# Side-chain swaps in a minibinder against a halobacterial thioredoxin

The target was a thiol-disulfide isomerase or thioredoxin from Halobacteria.

Target sequence: MRRREALAGLGALGVFGGGAAVAFGGLDFAGGDGGVEPVELPRFEAPGSTAGTEVVPESDRVTFVTMFATWCRTCRREMDSLNDAAAAVPADVQFVSVTNEPIGETIQPADVVDWWREHDGNWPVAHDEDLELTKALDASGVPYSAVIDADNQLTWADGGYKETATILRRIDEAR

Starting binder sequence: NKLIRMAKRIRFSDEKALLFSKHLQKQFLKEYGEAKAAGSKKKEEEAKEKYRESMRIFLKVYLEQLRERAQ

Computed backbone of the complex, before any changes:
Amino acid sequence: MRRREALAGLGALGVFGGGAAVAFGGLDFAGGDGGVEPVELPRFEAPGSTAGTEVVPESDRVTFVTMFATWCRTCRREMDSLNDAAAAVPADVQFVSVTNEPIGETIQPADVVDWWREHDGNWPVAHDEDLELTKALDASGVPYSAVIDADNQLTWADGGYKETATILRRIDEAR
Amino acid sequence: NKLIRMAKRIRFSDEKALLFSKHLQKQFLKEYGEAKAAGSKKKEEEAKEKYRESMRIFLKVYLEQLRERAQ
């Protein structure tokens, strides 16, 4: 159980860096009670991903989560970095991609699965239909990534294109 | 709303699409935060629905433009 922290209510300097999230990792931590509330998300049935429920973040694991959309060209390019990171990350790290794009009208579940396959996704991929993870991470835009430590504390977040080395370093720093 | 009318007039590059989507998400987070601070679950749901509607319109416009470029 985490107390609410830093979201829209924390004033412009604390957590709101997320609204202007840039290469710096956009969130300020005020020293310690901003745990990320776990969210249950449906997984797509896709390469590396079995239909079911992904809990993000999982307790007692370091979590790397990245937000994407299938229409996002930068997210497409970032898949190369993510592929390399997923292949290198320790097995005890939760490594998951999440889309919050509306599905069921212009974009169908099969379109997401096809996109995933086309870009060599091979790890869990889930849908944030109700924007619960988006709210919990204060995620503004895509691509957007976060690292959450084994105590469910957010340790890093950043938008835009990210390289494998950056991703792996931030994961390692949270271990 | 004003952002929806703008979307219908914009010729989206990849960069403009990201920025426009980012603005819609920031607007959602702001409105949700205000609704939560006011204790209004009704306004929380209104913020979510407004965001979904705005995103549906954006996606229709942008994906059609991408399809046109591919031809």

All structures and outcomes here were computed, and none was confirmed by experiment.

## Step 1: D14E/K60I/V61F

For D14E/K60I/V61F, predicted binding deteriorated sharply relative to the starting design. On binder helix 2, Asp14 had formed a salt bridge with target Arg73, whereas the longer glutamate only rested against it. On helix 3, Ile60 gave up the salt bridge from Lys60 to target Glu105, and position 61 made no lasting contact before or after. The binder also shifted on the target. The lost charge pairs may have contributed, but no single swap could be blamed, and the starting design remained the current lead.

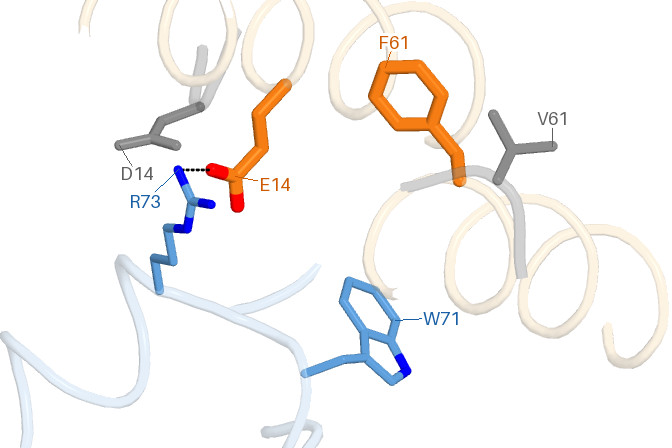
D14E and V61F near target Trp71 and Arg73, with the old binder laid onto the new pose, old side chains gray, new ones orange and target residues blue. Dashes in these pictures mark polar contacts in a single prediction; some don't hold up in repeat predictions, and the text doesn't count them.

## Step 2: D14E/L18E/L29K

Relative to the current lead, D14E/L18E/L29K made the modelled interaction weaker. Binder Leu18, on helix 2, had lain against target Trp71, Cys72 and Val142. Glu18 kept only Cys72 of these and added hydrogen bonds to target Thr74. Binder Glu14 preserved the bridge to Arg73, while Lys29 paired with target Asp138 but left Ser140. The new polar contacts apparently did not repay the losses, and the set was dropped.

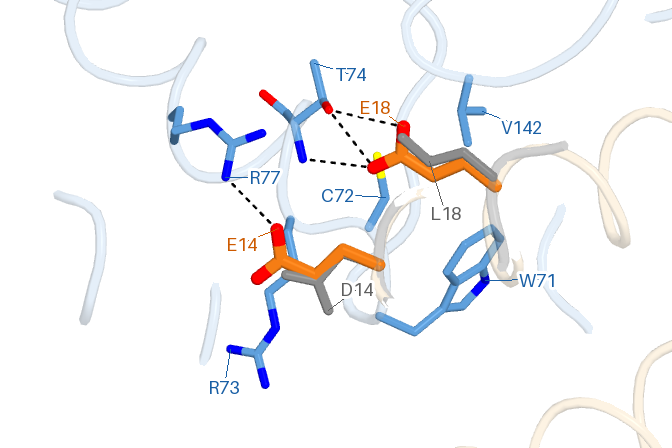
L18E and D14E with target Trp71, Cys72, Arg73, Thr74 and Val142.

## Step 3: D14L

When D14L was applied, predicted binding went down steeply. The variant could not be placed reliably on the target, so its contacts were unknown. Leucine is close to aspartate in size but uncharged, which suggested that a hydrophobic group was a poor neighbour for target Arg73. The binder kept Asp14.

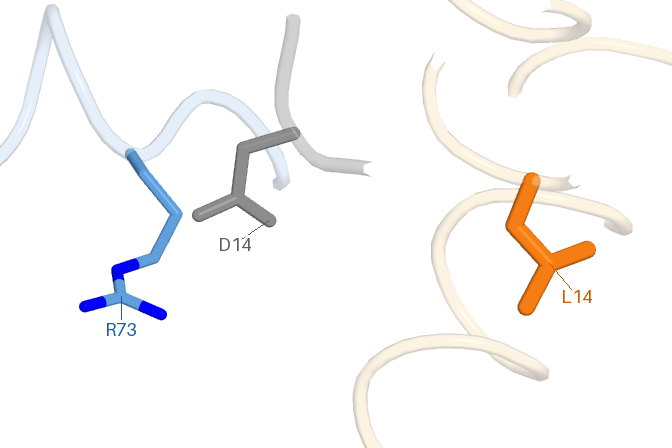
D14L beside target Arg73, with the variant laid onto the earlier pose.

## Step 4: K48I

The K48I variant was predicted to be less able to bind the target. Binder Lys48, on helix 3, had leaned on target Leu131, but isoleucine only grazed Asp130 and Leu131. Lysine's long, flexible chain probably reached a surface that the shorter, branched one could not. A new hydrogen bond from binder Tyr51 to target Asn100 did not make up the difference, and Lys48 stayed.

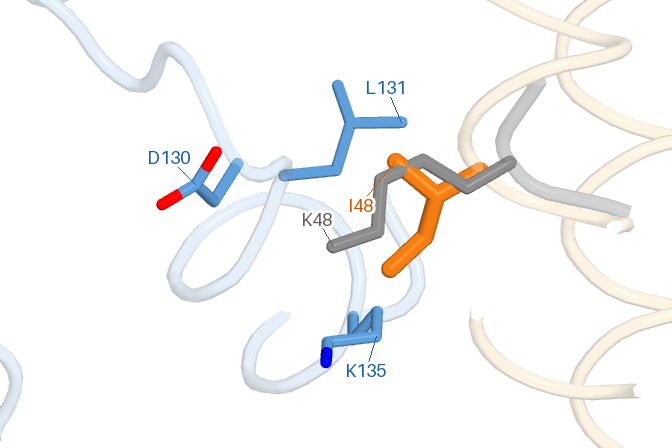
K48I with target Asp130, Leu131 and Lys135.

## Step 5: K26R/L29H/L63R

With K26R/L29H/L63R in place, the binder was predicted to underperform the current lead by a wide margin. Binder Lys26 and Leu29 had covered the target loop around Ser140, and Leu63 had met target Thr106. No dependable arrangement emerged for the variant. Making two interface leucines polar was a plausible cause, though the swaps were not tested separately. None was kept.

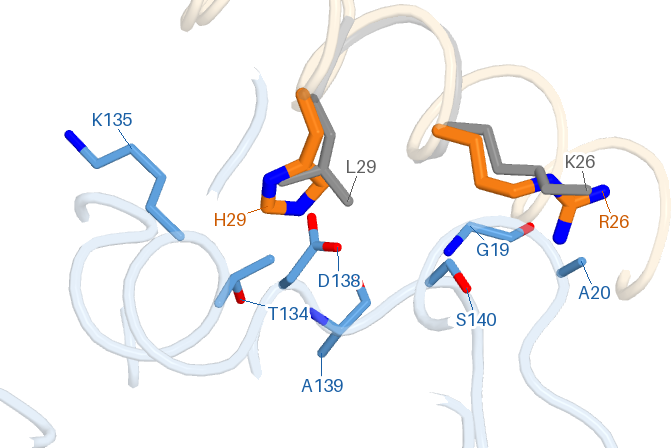
L29H and K26R overlaid on the earlier pose, near target Thr134, Lys135, Asp138, Ala139 and Ser140.

## Step 6: F28W/M55W

For F28W/M55W, computed binding deteriorated relative to the current lead. Binder Trp55 kept methionine's contacts with target Trp71 and Pro102 and added Glu101, while Trp28 held target Leu131 but lost Lys135. Nearby, binder Gln25 lost its hydrogen bond to the backbone of target Ala139, and Leu29 left target Asp138 and Ser140. The two bulky rings may have eased helix 2 away from that loop. Both were discarded.

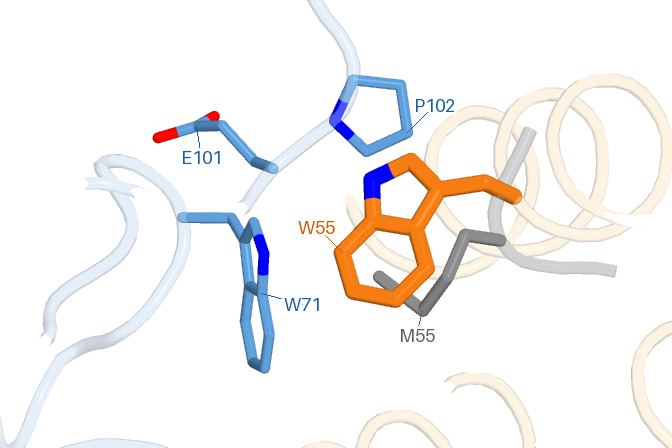
M55W with target Trp71, Glu101 and Pro102.

## Step 7: A17T/L29N/R56N

Relative to the current lead, A17T/L29N/R56N made the predicted interaction neither appreciably stronger nor weaker. Binder position 17 only brushed target Trp71 in either form. Asn29 replaced leucine's packing with a hydrogen bond to the backbone of target Ala139. Asn56, on helix 3, lost arginine's salt bridge to target Glu105 but still touched that residue and hydrogen-bonded to Thr106. Gains and losses seemed to balance, and the lead was unchanged.

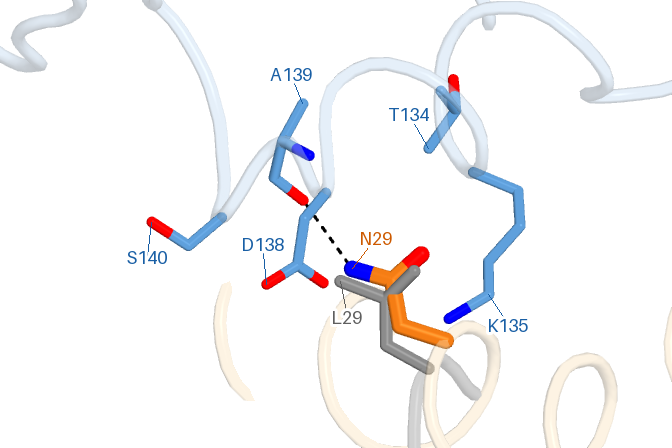
L29N with target Thr134, Lys135, Asp138, Ala139 and Ser140.

## Step 8: Y32W/R52K

When Y32W/R52K was applied, predicted binding went up. Binder Trp32, on helix 2, lay against target Lys135 as tyrosine had. Lys52, on helix 3, reproduced arginine's salt bridge to target Asp130 and its hydrogen bond to the Glu129 backbone. Binder Asp14 even lost its bridge to Arg73, so the contacts did not explain the gain. A broader ring might cover the target lysine better, but neither swap was isolated. This variant became the current lead.

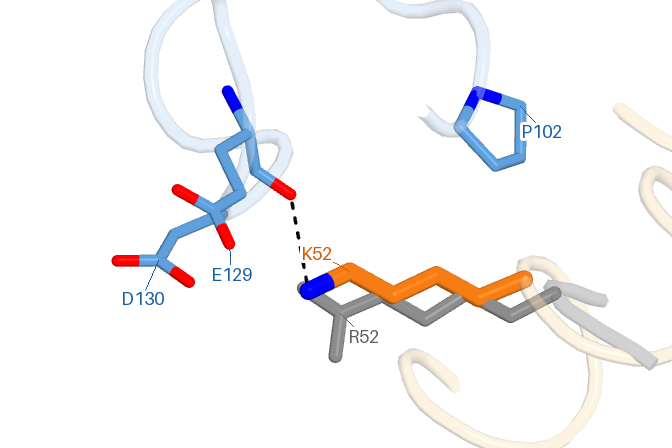
R52K with target Pro102, Glu129 and Asp130.

## Step 9: K52S

The K52S variant was predicted to be far less able to bind, and its position on the target was uncertain. Serine has neither the charge nor the reach with which binder Lys52 had engaged target Asp130 and Glu129. Since arginine and lysine had both served here, this acidic loop appeared to need a long, positive partner. Lys52 was retained.

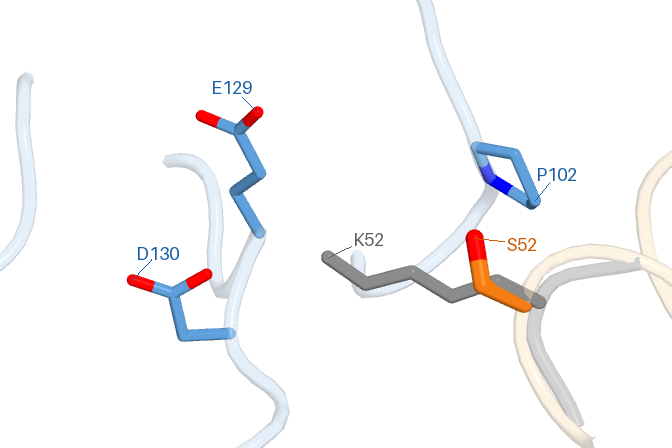
K52S superimposed on the earlier pose, with target Pro102, Glu129 and Asp130.

## Step 10: W32E

With W32E in place, the binder underperformed the current lead in the prediction. Glu32 still touched target Lys135 and added a salt bridge to it. However, binder Phe28 lost contact with that lysine, binder Lys36 brought a like charge close to it, and Lys22 and Lys26 left target Gly141 and Ser140. Exposed salt bridges often yield little because water competes for both partners, and aromatic cover was probably worth more here. Trp32 stayed.

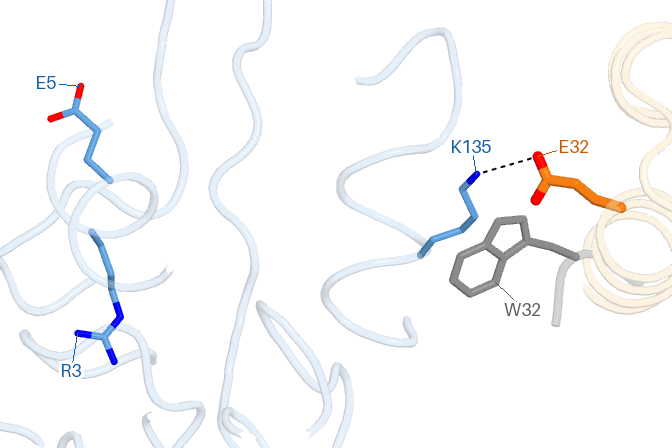
W32E with target Arg3, Glu5 and Lys135.

## Step 11: R56Y

For R56Y, predicted binding deteriorated greatly. In the current lead, binder Arg56 rested on target Pro102, and in the starting design it had paired with Glu105. The tyrosine variant gave no trustworthy complex to inspect. A rigid, uncharged ring may have fitted this acidic loop poorly, and the swap was rejected.

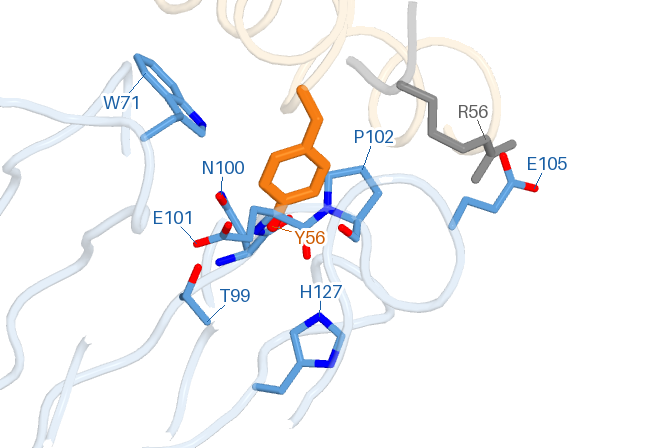
R56Y laid onto the earlier pose, near target Trp71, Glu101, Pro102 and Glu105.

## Step 12: R56L

Relative to the current lead, R56L made the computed interaction much weaker, again without a reliable placement. Leucine is smaller than tyrosine, so ring bulk could not account for both results. Asparagine had been tolerated alongside other swaps in step 7, which suggested that binder position 56 preferred a flexible, polar side chain near target Glu105. Arg56 was kept.

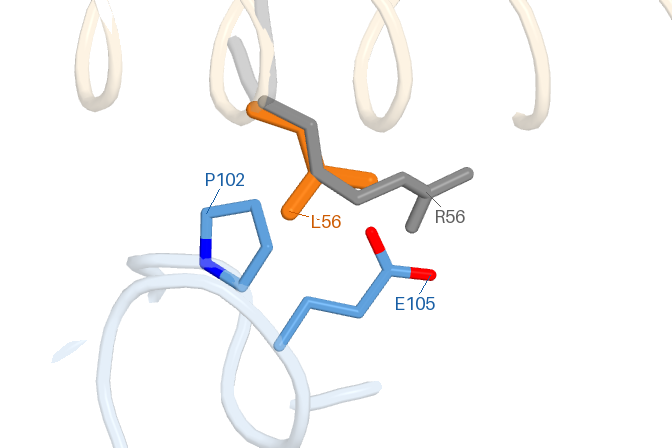
R56L laid onto the earlier pose, with target Pro102 and Glu105.

## Step 13: L18E

When L18E was applied alone, predicted binding went up. Binder Glu18 gave up leucine's contacts with target Trp71 and Val142, stayed against Cys72, and hydrogen-bonded to the backbone of Arg73 and Thr74 and to the Thr74 side chain. These target residues begin a helix, where free backbone NH groups typically welcome a carboxylate, and this probably explained the gain. The same swap had belonged to the weaker set in step 2, so its companions or the earlier background may have masked its value. The variant became the current lead.

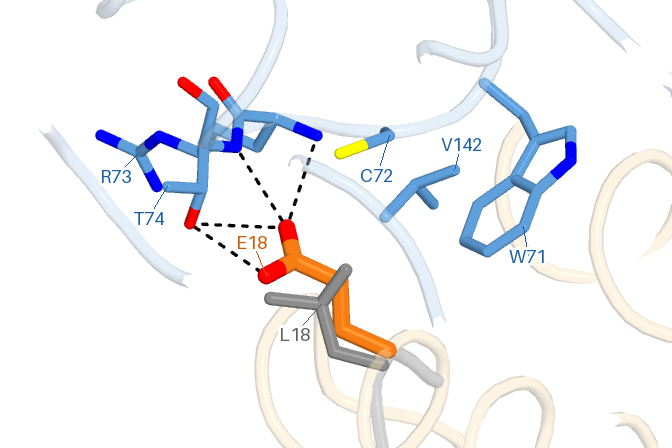
L18E with target Trp71, Cys72, Arg73, Thr74 and Val142.

## Step 14: D14E/M55F/R56A

The D14E/M55F/R56A variant was expected from its model to bind less well than the current lead. Binder Phe55 touched target Trp71 and Pro102 just as methionine had. However, position 14 lost its salt bridge to target Arg73, Ala56 could not pair with target Glu105, and Lys52 lost its bridge to target Asp130. Poorer charge pairing was a likely cause, though it could not be assigned to one swap. The set was dropped.

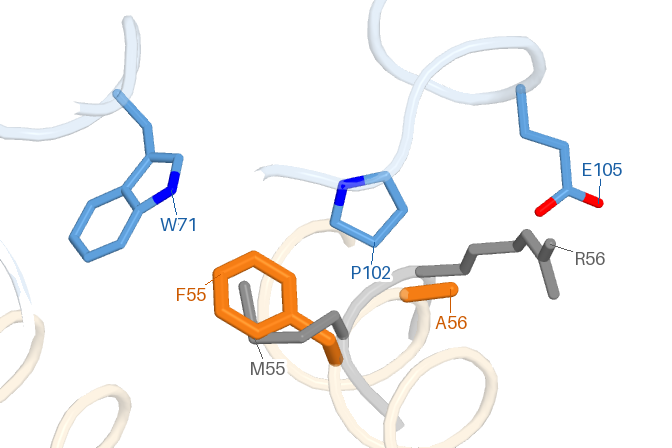
M55F and R56A with target Trp71, Pro102 and Glu105.

## Step 15: I4E/D14E/L63F

With I4E/D14E/L63F in place, the binder was predicted to outperform the current lead. On helix 3, Leu63 had touched only target Thr106, whereas the larger Phe63 also reached Trp71 and Ile107, hydrophobic partners well suited to a ring. Binder Glu14 bridged to target Arg76 as well as Arg73, and position 4, on helix 1, made no stable contact in either form. Both interface swaps could have helped, but neither was isolated, and D14E had also appeared in weaker variants. All three swaps were carried forward.

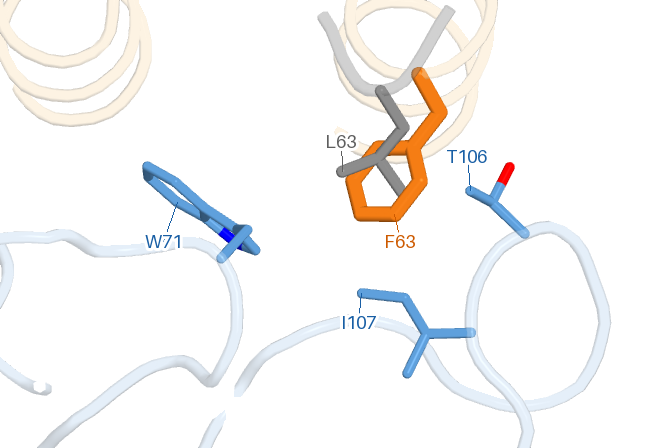
L63F with target Trp71, Thr106 and Ile107.

## Step 16: Q25W

For Q25W, predicted binding deteriorated severely relative to the current lead. On helix 2, Trp25 kept glutamine's contacts with target Thr134 and Ser140 and a hydrogen bond to the Ala139 backbone, but lost Gly141. Binder Glu18, Lys26 and Leu29 also lost their packing against target Cys72, Ser140 and Asp138, respectively. The large ring may have acted as a wedge, holding its neighbours off the target. Gln25 was retained.

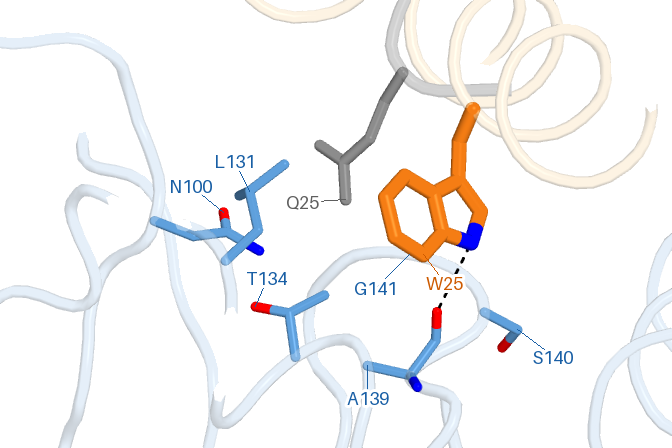
Q25W with target Thr134, Ala139, Ser140 and Gly141.

## The resulting design and the target's preferences

The best design was the lead from step 15, carrying I4E/D14E/L18E/Y32W/R52K/L63F. It was predicted to bind far better than the start, and its interface was modelled with confidence.

Final binder sequence: NKLERMAKRIRFSEEKAELFSKHLQKQFLKEWGEAKAAGSKKKEEEAKEKYKESMRIFLKVYFEQLRERAQ

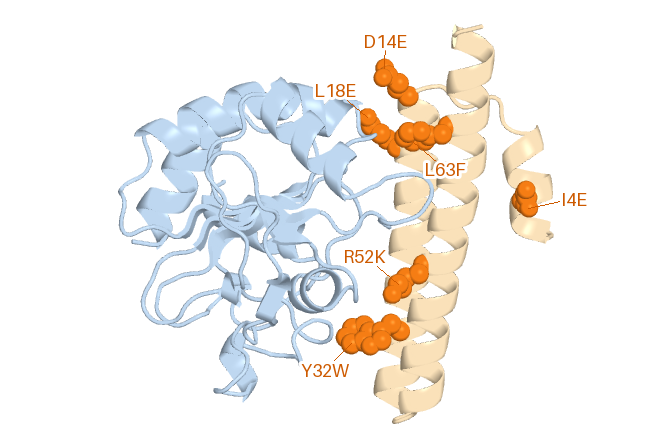
The whole final complex, with the target pale blue, the binder pale orange and side chains that differ from the start as orange spheres.

On binder helix 2, the predictions favored an acidic residue at 14 facing target Arg73, and glutamate at 18 to hydrogen-bond with the start of that target helix. They also favored a slender glutamine at 25 against the target's Ala139 loop and an aromatic ring at 32 over target Lys135.

On binder helix 3, they favored long, positive side chains at 48 and 52 beside target Asp130, and a polar residue such as arginine at 56 beside target Glu105. Binder Met55, Phe58, Leu59 and Phe63 supplied hydrophobic cover for the target patch formed by Trp71, Pro102, Thr106 and Ile107, although their individual contributions were not tested.

The predictions disfavored hydrophobic replacements at binder positions 14, 48 and 56, serine at 52, glutamate at 32, and tryptophan at 25 or at 28 and 55 together. A new salt bridge or a larger side chain did not by itself improve predicted binding, particularly when neighbouring contacts were lost in exchange.